User: A proline in one strand of the target, a prophage protein, sits cradled by aromatic and leucine side chains from a nanobody. What else holds this pair together?

Target: MYVKGKTVVNQLNFLASEKVTSFTQTVDNTNYNVQTDDLGHKIIPAGTIYPTNDAKAIGVTYNEVDVTNGKQPVAVIQEGWVLGQRLPVAPSADAIKAMTAIHFKDIDALTAAQDGQV

Starting nanobody: QVQLQESGGGLVQAGGSLRLSCAASGNISSNYWAGWYRQAPGKERELVAGINSNGRTSYADSVKGRFTISRDNAKNTVYLQMNSLKPEDTAVYYCAVLNFSTSRPGYANLYWGQGTQVTVSS

The two are predicted to dock like this:
């Protein structure tokens, strides 16, 4: 599935609390955040904003998933406390707004960077 | 770790019914999502139905009202009741389990069955 050791996202350093609510969704190798590992596997890292990093965002992926062979289930966090600056791709302002039950503990830093003002 | 055994596939006439079973054995937590994917020749694998540990279900539009997913937590078994079958339901059906770790928050393991053929003749 994935190369051992490269997925030390098992520490989930982007979770500010272990209390999360998730629902399972499907992803595949067309996802915007697919990474290719040393063995040629197509990996979507944990912490990926799902399904896209924009106003359509519904949550943040809980686990890494190997999509080399097509569609796979992935748990998507839809409620929980998150450090947005620790995600593999920083959340956009539209994604933050859309994910109303995701609470960014670092929201002041995220908002300031995105707005260029506050 | 976790082994998944599908059963219940076979040949059936259009309009008929089949019940697929997916028995999970091994080191499985009580907190898992299970679902059924299918893959027809020349097509991409697609999610058919899924069920969370709390019993919440989801279905592909093409099977809503005809298929029902359920689970028996005591047996760690997931069922797909397929009614009003159509020739376009012909596919290999795969059970999938996403097993969430109780000791390592943020970890989940994905397991796949080997698949069971469903063939719906007209």
């Amino acid at each position: 599935m994935y190369v051992k050791g490269k997925t030390v996202v098992n520490q989930l350093n982007f979770l500010a609390s272990e209390k999360v609510t998730s629902f399972t969704q499907t992803v595949d190798n067309t996802n915007y955040n697919v990474q290719t590992d040393d063995l040629g596997h197509k990996i979507i890292p944990a912490g990926t904003i799902y399904p896209t990093n924009d106003a359509k965002a519904i949550g943040v992926t809980y686990n890494e998933v190997d999509v080399t062979n097509g569609k796979q289930p992935v748990a998507v966090i839809q409620e929980g406390w998150v450090l947005g600056q620790r995600l593999p791709v920083a959340p956009s302002a539209d994604a933050i707004k859309a994910m109303t039950a995701i609470h960014f503990k670092d929201i002041d830093a995220l908002t300031a960077a995105q707005d260029g003002q506050v | 770790q976790v082994q998944l055994q599908e059963s219940g596939g076979g040949l059936v006439q259009a309009g008929g019914s089949l019940r697929l079973s997916c028995a999970a054995s091994g080191n499985i937590s009580s907190n898992y999502w299970a679902g059924w994917y299918r893959q027809a020749p020349g097509k991409e694998r697609e999610l058919v139905a899924g069920i969370n540990s709390n019993g919440r279900t989801s279905y592909a539009d093409s099977v809503k009202g005809r298929f029902t997913i359920s689970r028996d937590n005591a047996k760690n078994t997931v069922y797909l009741q397929m009614n009003s079958l159509k020739p376009e339901d012909t596919a290999v059906y795969y059970c999938a389990v996403l097993n969430f770790s109780t000791s390592r928050p943020g970890y989940a393991n994905l397991y796949w069955g080997q698949g069971t053929q469903v063939t719906v003749s007209s």

Expert: That proline is the target's P73, met by the binder's W33, Y37, L110 and W112. Binder F100 rests against target Y62 and A75, and binder E44 forms a salt bridge with target K71. Numbering is sequential along each chain, with no antibody scheme. All structures and binding effects here are computed, and none has been checked by experiment.

User: Each variant edits the best binder so far, the parent. What does L to I at position 98, in CDR3, do?

Expert: Predicted affinity is lower. Leucine lies against the target's V74 and A75, whereas isoleucine meets P73 and V74. Branching nearer the backbone may fit this hydrophobic patch less well.

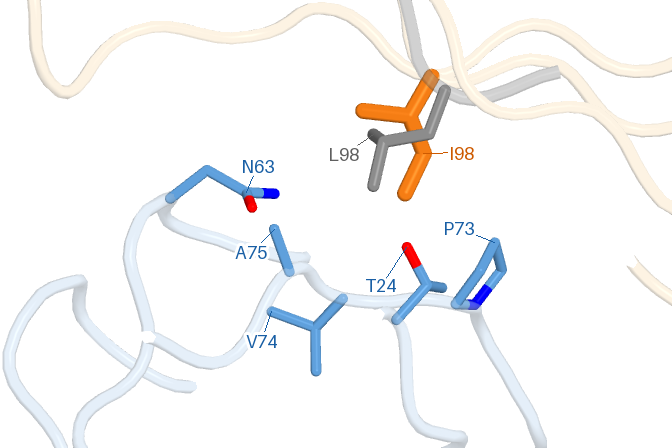
L to I at position 98 near target P73, V74 and A75, with the old side chain gray, the new one orange and target residues blue. These views use one predicted model apiece and draw its polar contacts as dashes; the text follows the consensus of the predictions, so the two can differ.

User: And that same edit with S to Q at position 58, in CDR2?

Expert: The pair is predicted to be neutral. I98 shifts as before, while Q58 hydrogen-bonds to the target's T24 backbone, where serine has no steady contact. Glutamine may offset the isoleucine's cost. The starting design remains the parent.

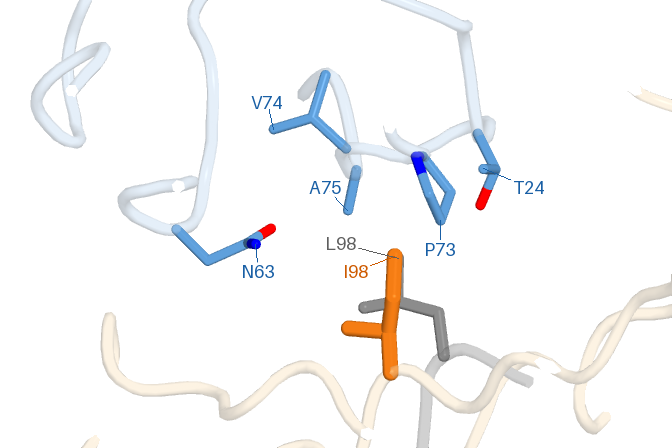
L to I at position 98 beside target P73, V74 and A75.

User: What about W to D at position 33, in CDR1, with G to F at position 106, in CDR3?

Expert: Predicted affinity is much higher, and this becomes the parent. Glycine offers only a backbone hydrogen bond to target Y62. F106 keeps it, nestles among target Q11, N13, F14, L15, A46 and Y62, and adds a backbone bond with E64. D33 gives up tryptophan's packing on target T24 and P73.

The pose also shifts, bringing binder L47 onto target T24, N52 into a hydrogen bond with S22, and R56 into a salt bridge with E79. Filling a partly hydrophobic pocket could explain the gain, but this variant cannot separate the edits.

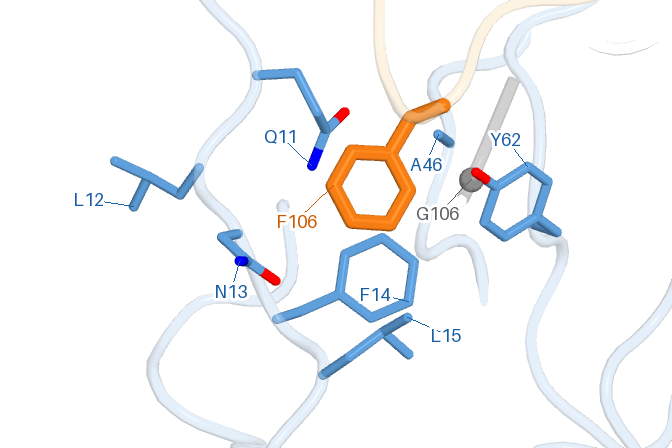
G to F at position 106 among target N13, F14, L15, A46 and Y62.

User: How does L to Y at position 98 fare with F to M at position 100, both in CDR3?

Expert: Together they are predicted to be strongly deleterious. The parent's L98 and F100 cover the target's P73 to A75 and Y62. The variant has no reliable modeled placement, so its contacts cannot be read.

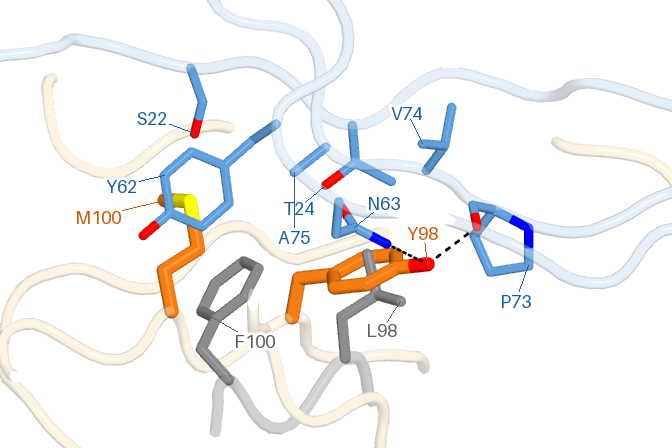
L to Y at position 98 and F to M at position 100 near target Y62, V74 and A75.

User: What follows from D to N at position 33 with F to G at position 106?

Expert: Predicted affinity is much lower. N33 hydrogen-bonds to target S22, which aspartate only grazes, but G106 leaves the pocket empty. The missing ring is a plausible cause, though both positions change.

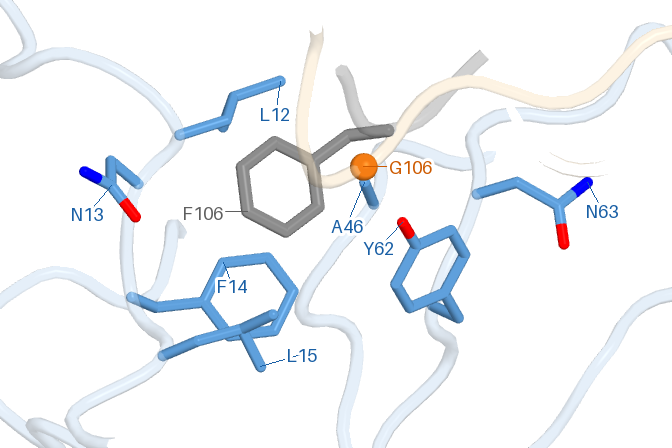
F to G at position 106 beside target F14, L15, A46 and Y62.

User: And L to Y at position 98 alone?

Expert: This is predicted to be strongly deleterious even with F100 intact. Leucine's packing along target P73 to A75 again gives way to an uncertain pose. A bulky ring with a hydroxyl probably cannot fit there.

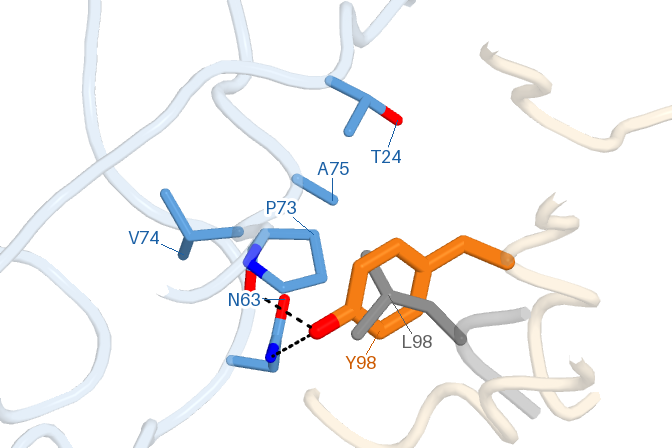
L to Y at position 98 near target P73, V74 and A75.

User: In CDR2, what about R to T at position 56 with T to I at position 57?

Expert: The variant has much lower predicted affinity. T56 still meets target F23 but loses arginine's reach to T21 and E79, and I57 finds no steady partner. Binder L98 also leaves target A75. Shortening residue 56 may matter, but neither edit is isolated.

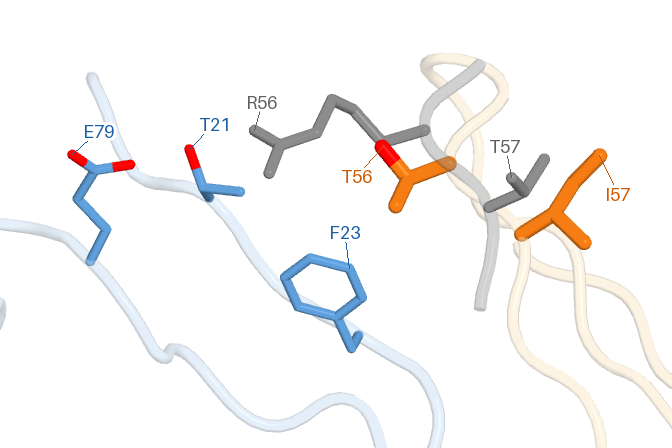
R to T at position 56 and T to I at position 57 near target T21, F23 and E79.

User: What does A to W at position 96, in CDR3, do?

Expert: It is predicted to be beneficial and is carried forward. Alanine scarcely reaches target P73, while tryptophan lies against both P73 and T24. The binder's framework Y37 and R45 gain hydrogen bonds to the target backbone at Q72 and K71, respectively. These additions apparently outweigh losing the R56 salt bridge and some L98 packing.

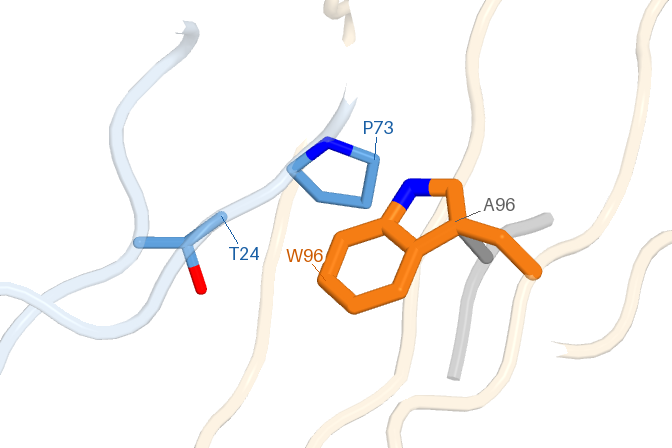
A to W at position 96 beside target T24 and P73.

User: And F to L at position 106?

Expert: Predicted affinity is lower. Leucine retains target N13, F14, L15 and Y62 but loses Q11, A46 and the backbone bond with E64. A smaller hydrophobic group seems to fill the pocket only partly.

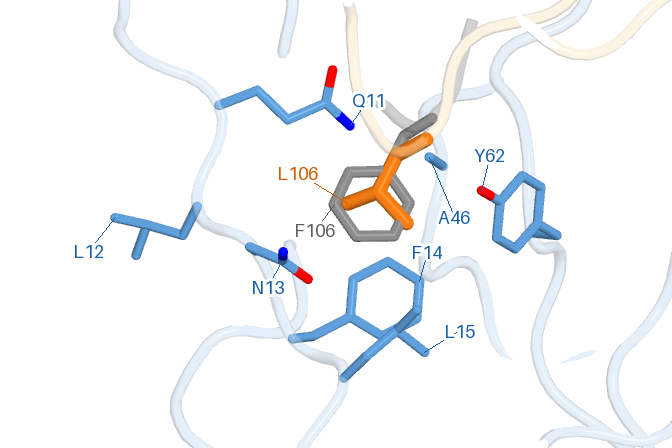
F to L at position 106 among target Q11, F14, L15, A46 and Y62.

User: What about F to I at position 100 with Y to L at position 107, also in CDR3?

Expert: A large drop in affinity is predicted. I100 keeps target Y62 and A75 but loses N63, and L107 gives up tyrosine's packing against E64. New hydrogen bonds from binder D33 to target T24 evidently do not compensate. Either lost ring could be responsible.

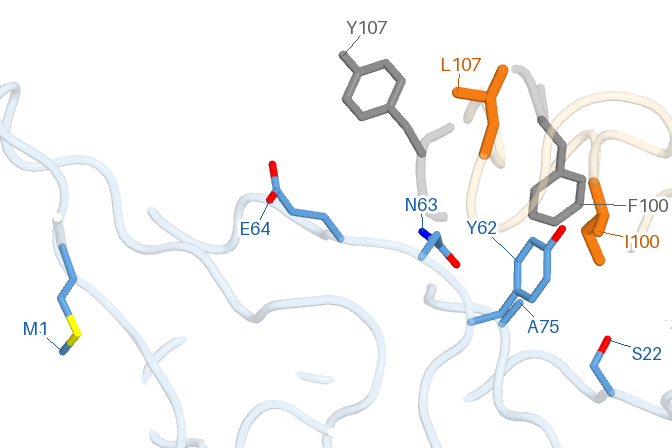
F to I at position 100 and Y to L at position 107 near target Y62, N63, E64 and A75.

User: Does R to K at position 104, in CDR3, matter?

Expert: Predicted affinity is essentially unchanged, so the parent stays. Arginine only brushes target M1 and lysine has no lasting contact, leaving little to lose.

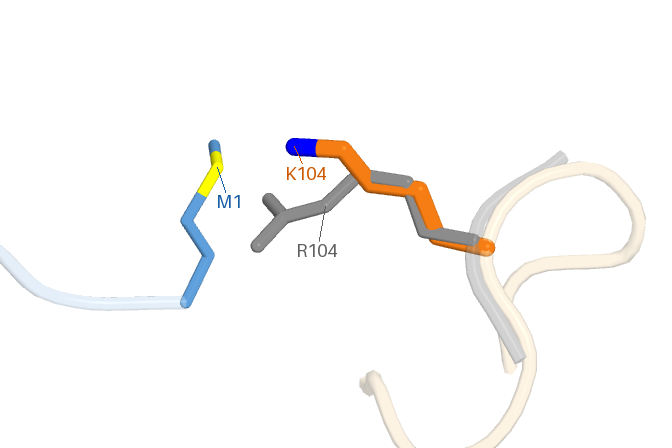
R to K at position 104 near target M1.

User: What about S to D at position 58?

Expert: This edit is predicted to be neutral. Serine skims target T24 and aspartate skims F23, so the added charge probably has little to interact with.

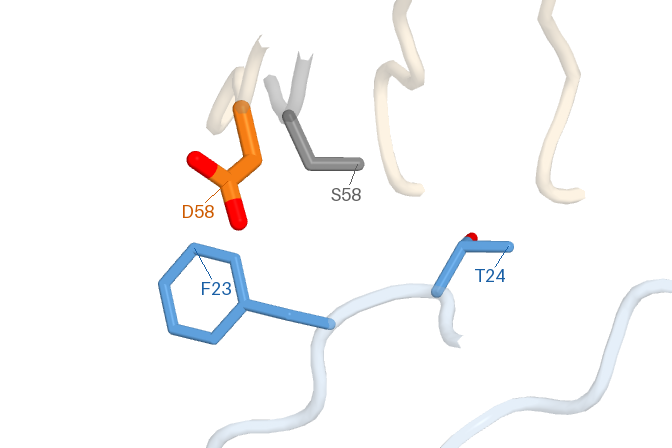
S to D at position 58 near target F23 and T24.

User: And F to G at position 106 alone?

Expert: Predicted affinity is much lower. The backbone bond with target E64 survives, but all the residue's pocket packing disappears. With D33 unchanged, this points to the phenylalanine side chain itself as an anchor.

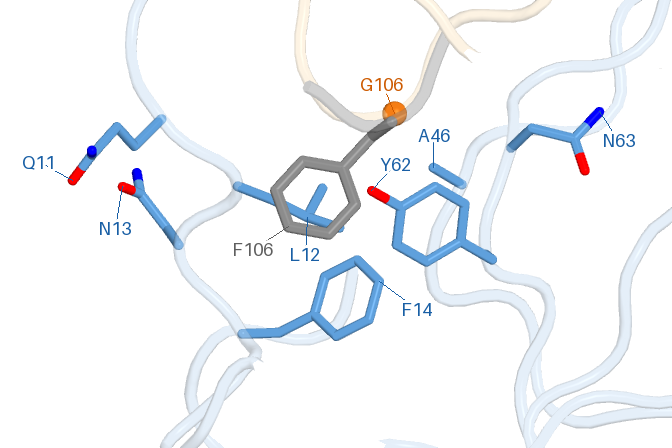
F to G at position 106 beside target N13, F14, A46 and Y62.

User: How does S to N at position 58 fare?

Expert: No appreciable change in affinity is predicted. Unlike serine, asparagine rests on target F23 and hydrogen-bonds to the T24 backbone. Meanwhile binder Y37 loses target K71 and R56 loses T21, perhaps canceling any gain.

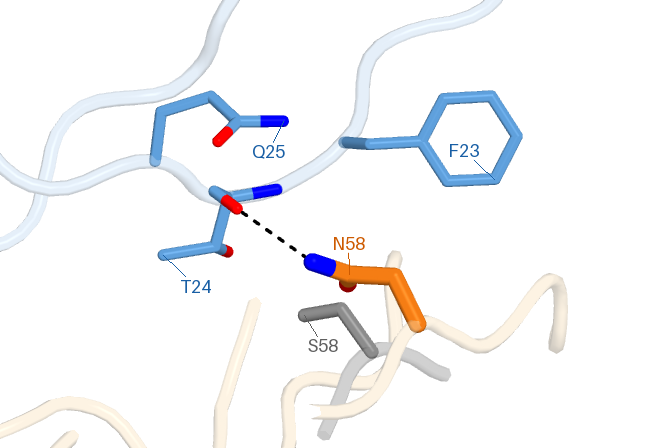
S to N at position 58 beside target F23, T24 and Q25.

User: What does F to W at position 100 do?

Expert: It is predicted to be strongly deleterious. Tryptophan keeps target Y62 but loses N63 and A75, the pose moves, and binder L98 comes away from target V74. The larger ring is probably too big for this space.

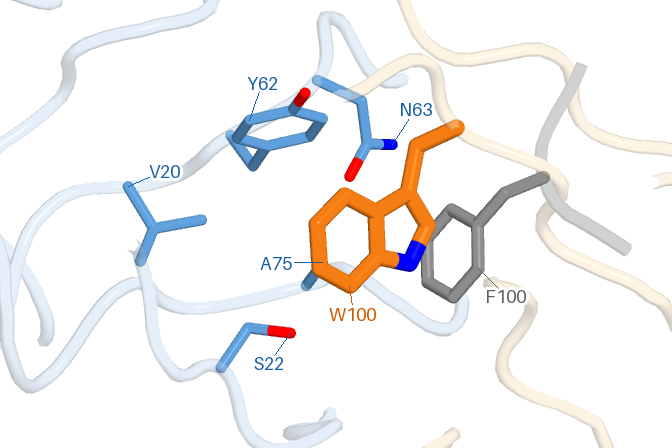
F to W at position 100 near target Y62, N63 and A75.

User: And R to K at position 56?

Expert: Predicted affinity is about the same. Lysine lies along target T21 and F23 just as arginine does, suggesting that either long, positive side chain serves.

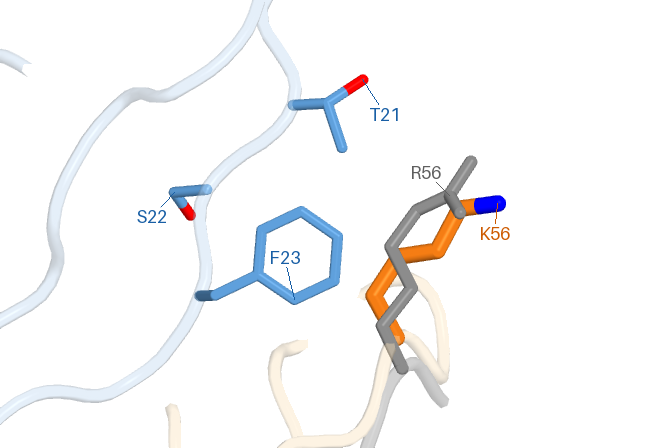
R to K at position 56 beside target T21 and F23.

User: What about W to S at position 96?

Expert: The edit is predicted to be neutral, and W96 stays. Serine loses target T24 and P73, and the backbone bonds from binder Y37 and R45 go too. However, binder R56 regains target E79, L98 regains P73, and D33 bonds to S22. The interface may have comparable alternative arrangements, although the contacts do not fully explain why serine matches tryptophan when alanine does not.

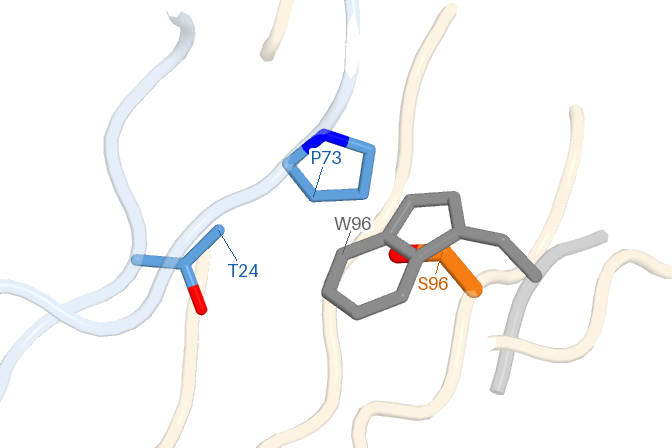
W to S at position 96 near target T24 and P73.

User: What does G to N at position 50, in CDR2, do?

Expert: Predicted affinity holds level. Asparagine packs against and hydrogen-bonds to target T24, which glycine hardly meets, while binder Y37 trades packing on target K71 for T26. The new bond may simply replace one to water.

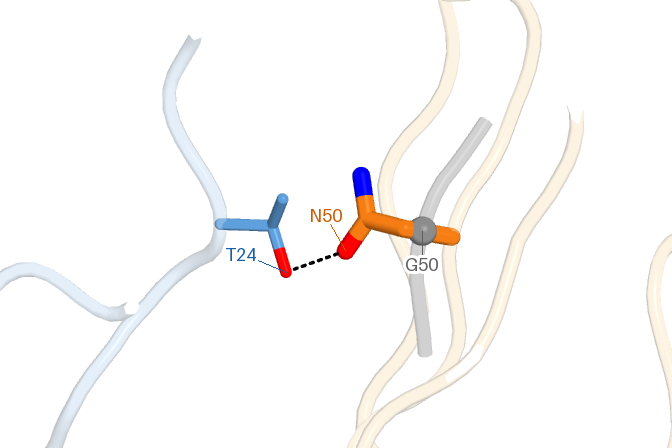
G to N at position 50 beside target T24.

User: And P to L at position 105, in CDR3, with F to S at position 106?

Expert: Much lower affinity is predicted. Residue 105 stays marginal, brushing target Q11 and N13 instead of Y62. Small, polar S106 only grazes target A46, and binder contacts with target K71 and Q72 thin out. This fits the other losses of F106, though removing proline may contribute.

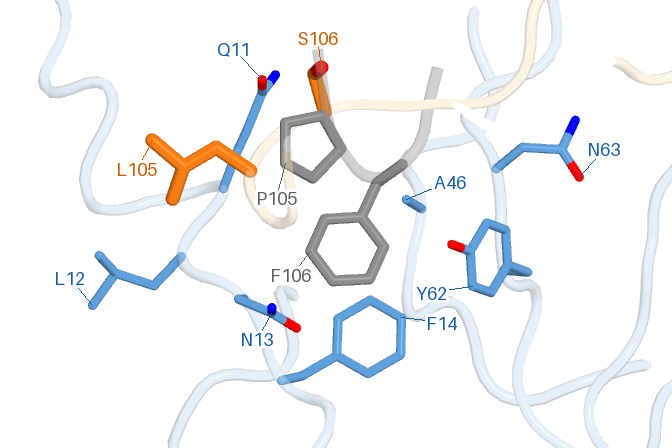
P to L at position 105 and F to S at position 106 near target Q11, N13, A46 and Y62.

User: Which design is best overall, and what does this target want?

Expert: The best carries W to D at position 33, A to W at position 96 and G to F at position 106. Its modeled interface is confident, and its predicted affinity is much higher than the start's.

Final nanobody: QVQLQESGGGLVQAGGSLRLSCAASGNISSNYDAGWYRQAPGKERELVAGINSNGRTSYADSVKGRFTISRDNAKNTVYLQMNSLKPEDTAVYYCWVLNFSTSRPFYANLYWGQGTQVTVSS

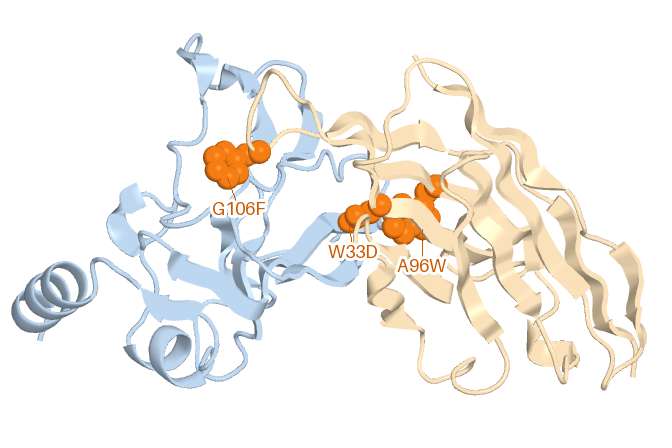
The whole final complex, with the target pale blue, the binder pale orange and side chains that differ from the start as orange spheres.

The predictions favor phenylalanine at binder position 106, filling the pocket around target F14, L15, A46 and Y62. They also favor leucine at 98 against target V74, and phenylalanine at 100 against Y62, N63 and A75. Arginine or lysine suits 56, along target T21 and F23. Tryptophan at 96 covers target T24 and P73, though serine does about as well. Binder Y37, E44 and R45 engage target K71 to P73, but are never varied.

The predictions argue against shrinking 106, putting isoleucine or tyrosine at 98, or enlarging 100. The paired replacements at 56 and 57, and at 100 and 107, are also disfavored. Positions 50, 58 and 104 tolerate the polar edits tried, but an added hydrogen bond there is no guarantee of higher predicted affinity.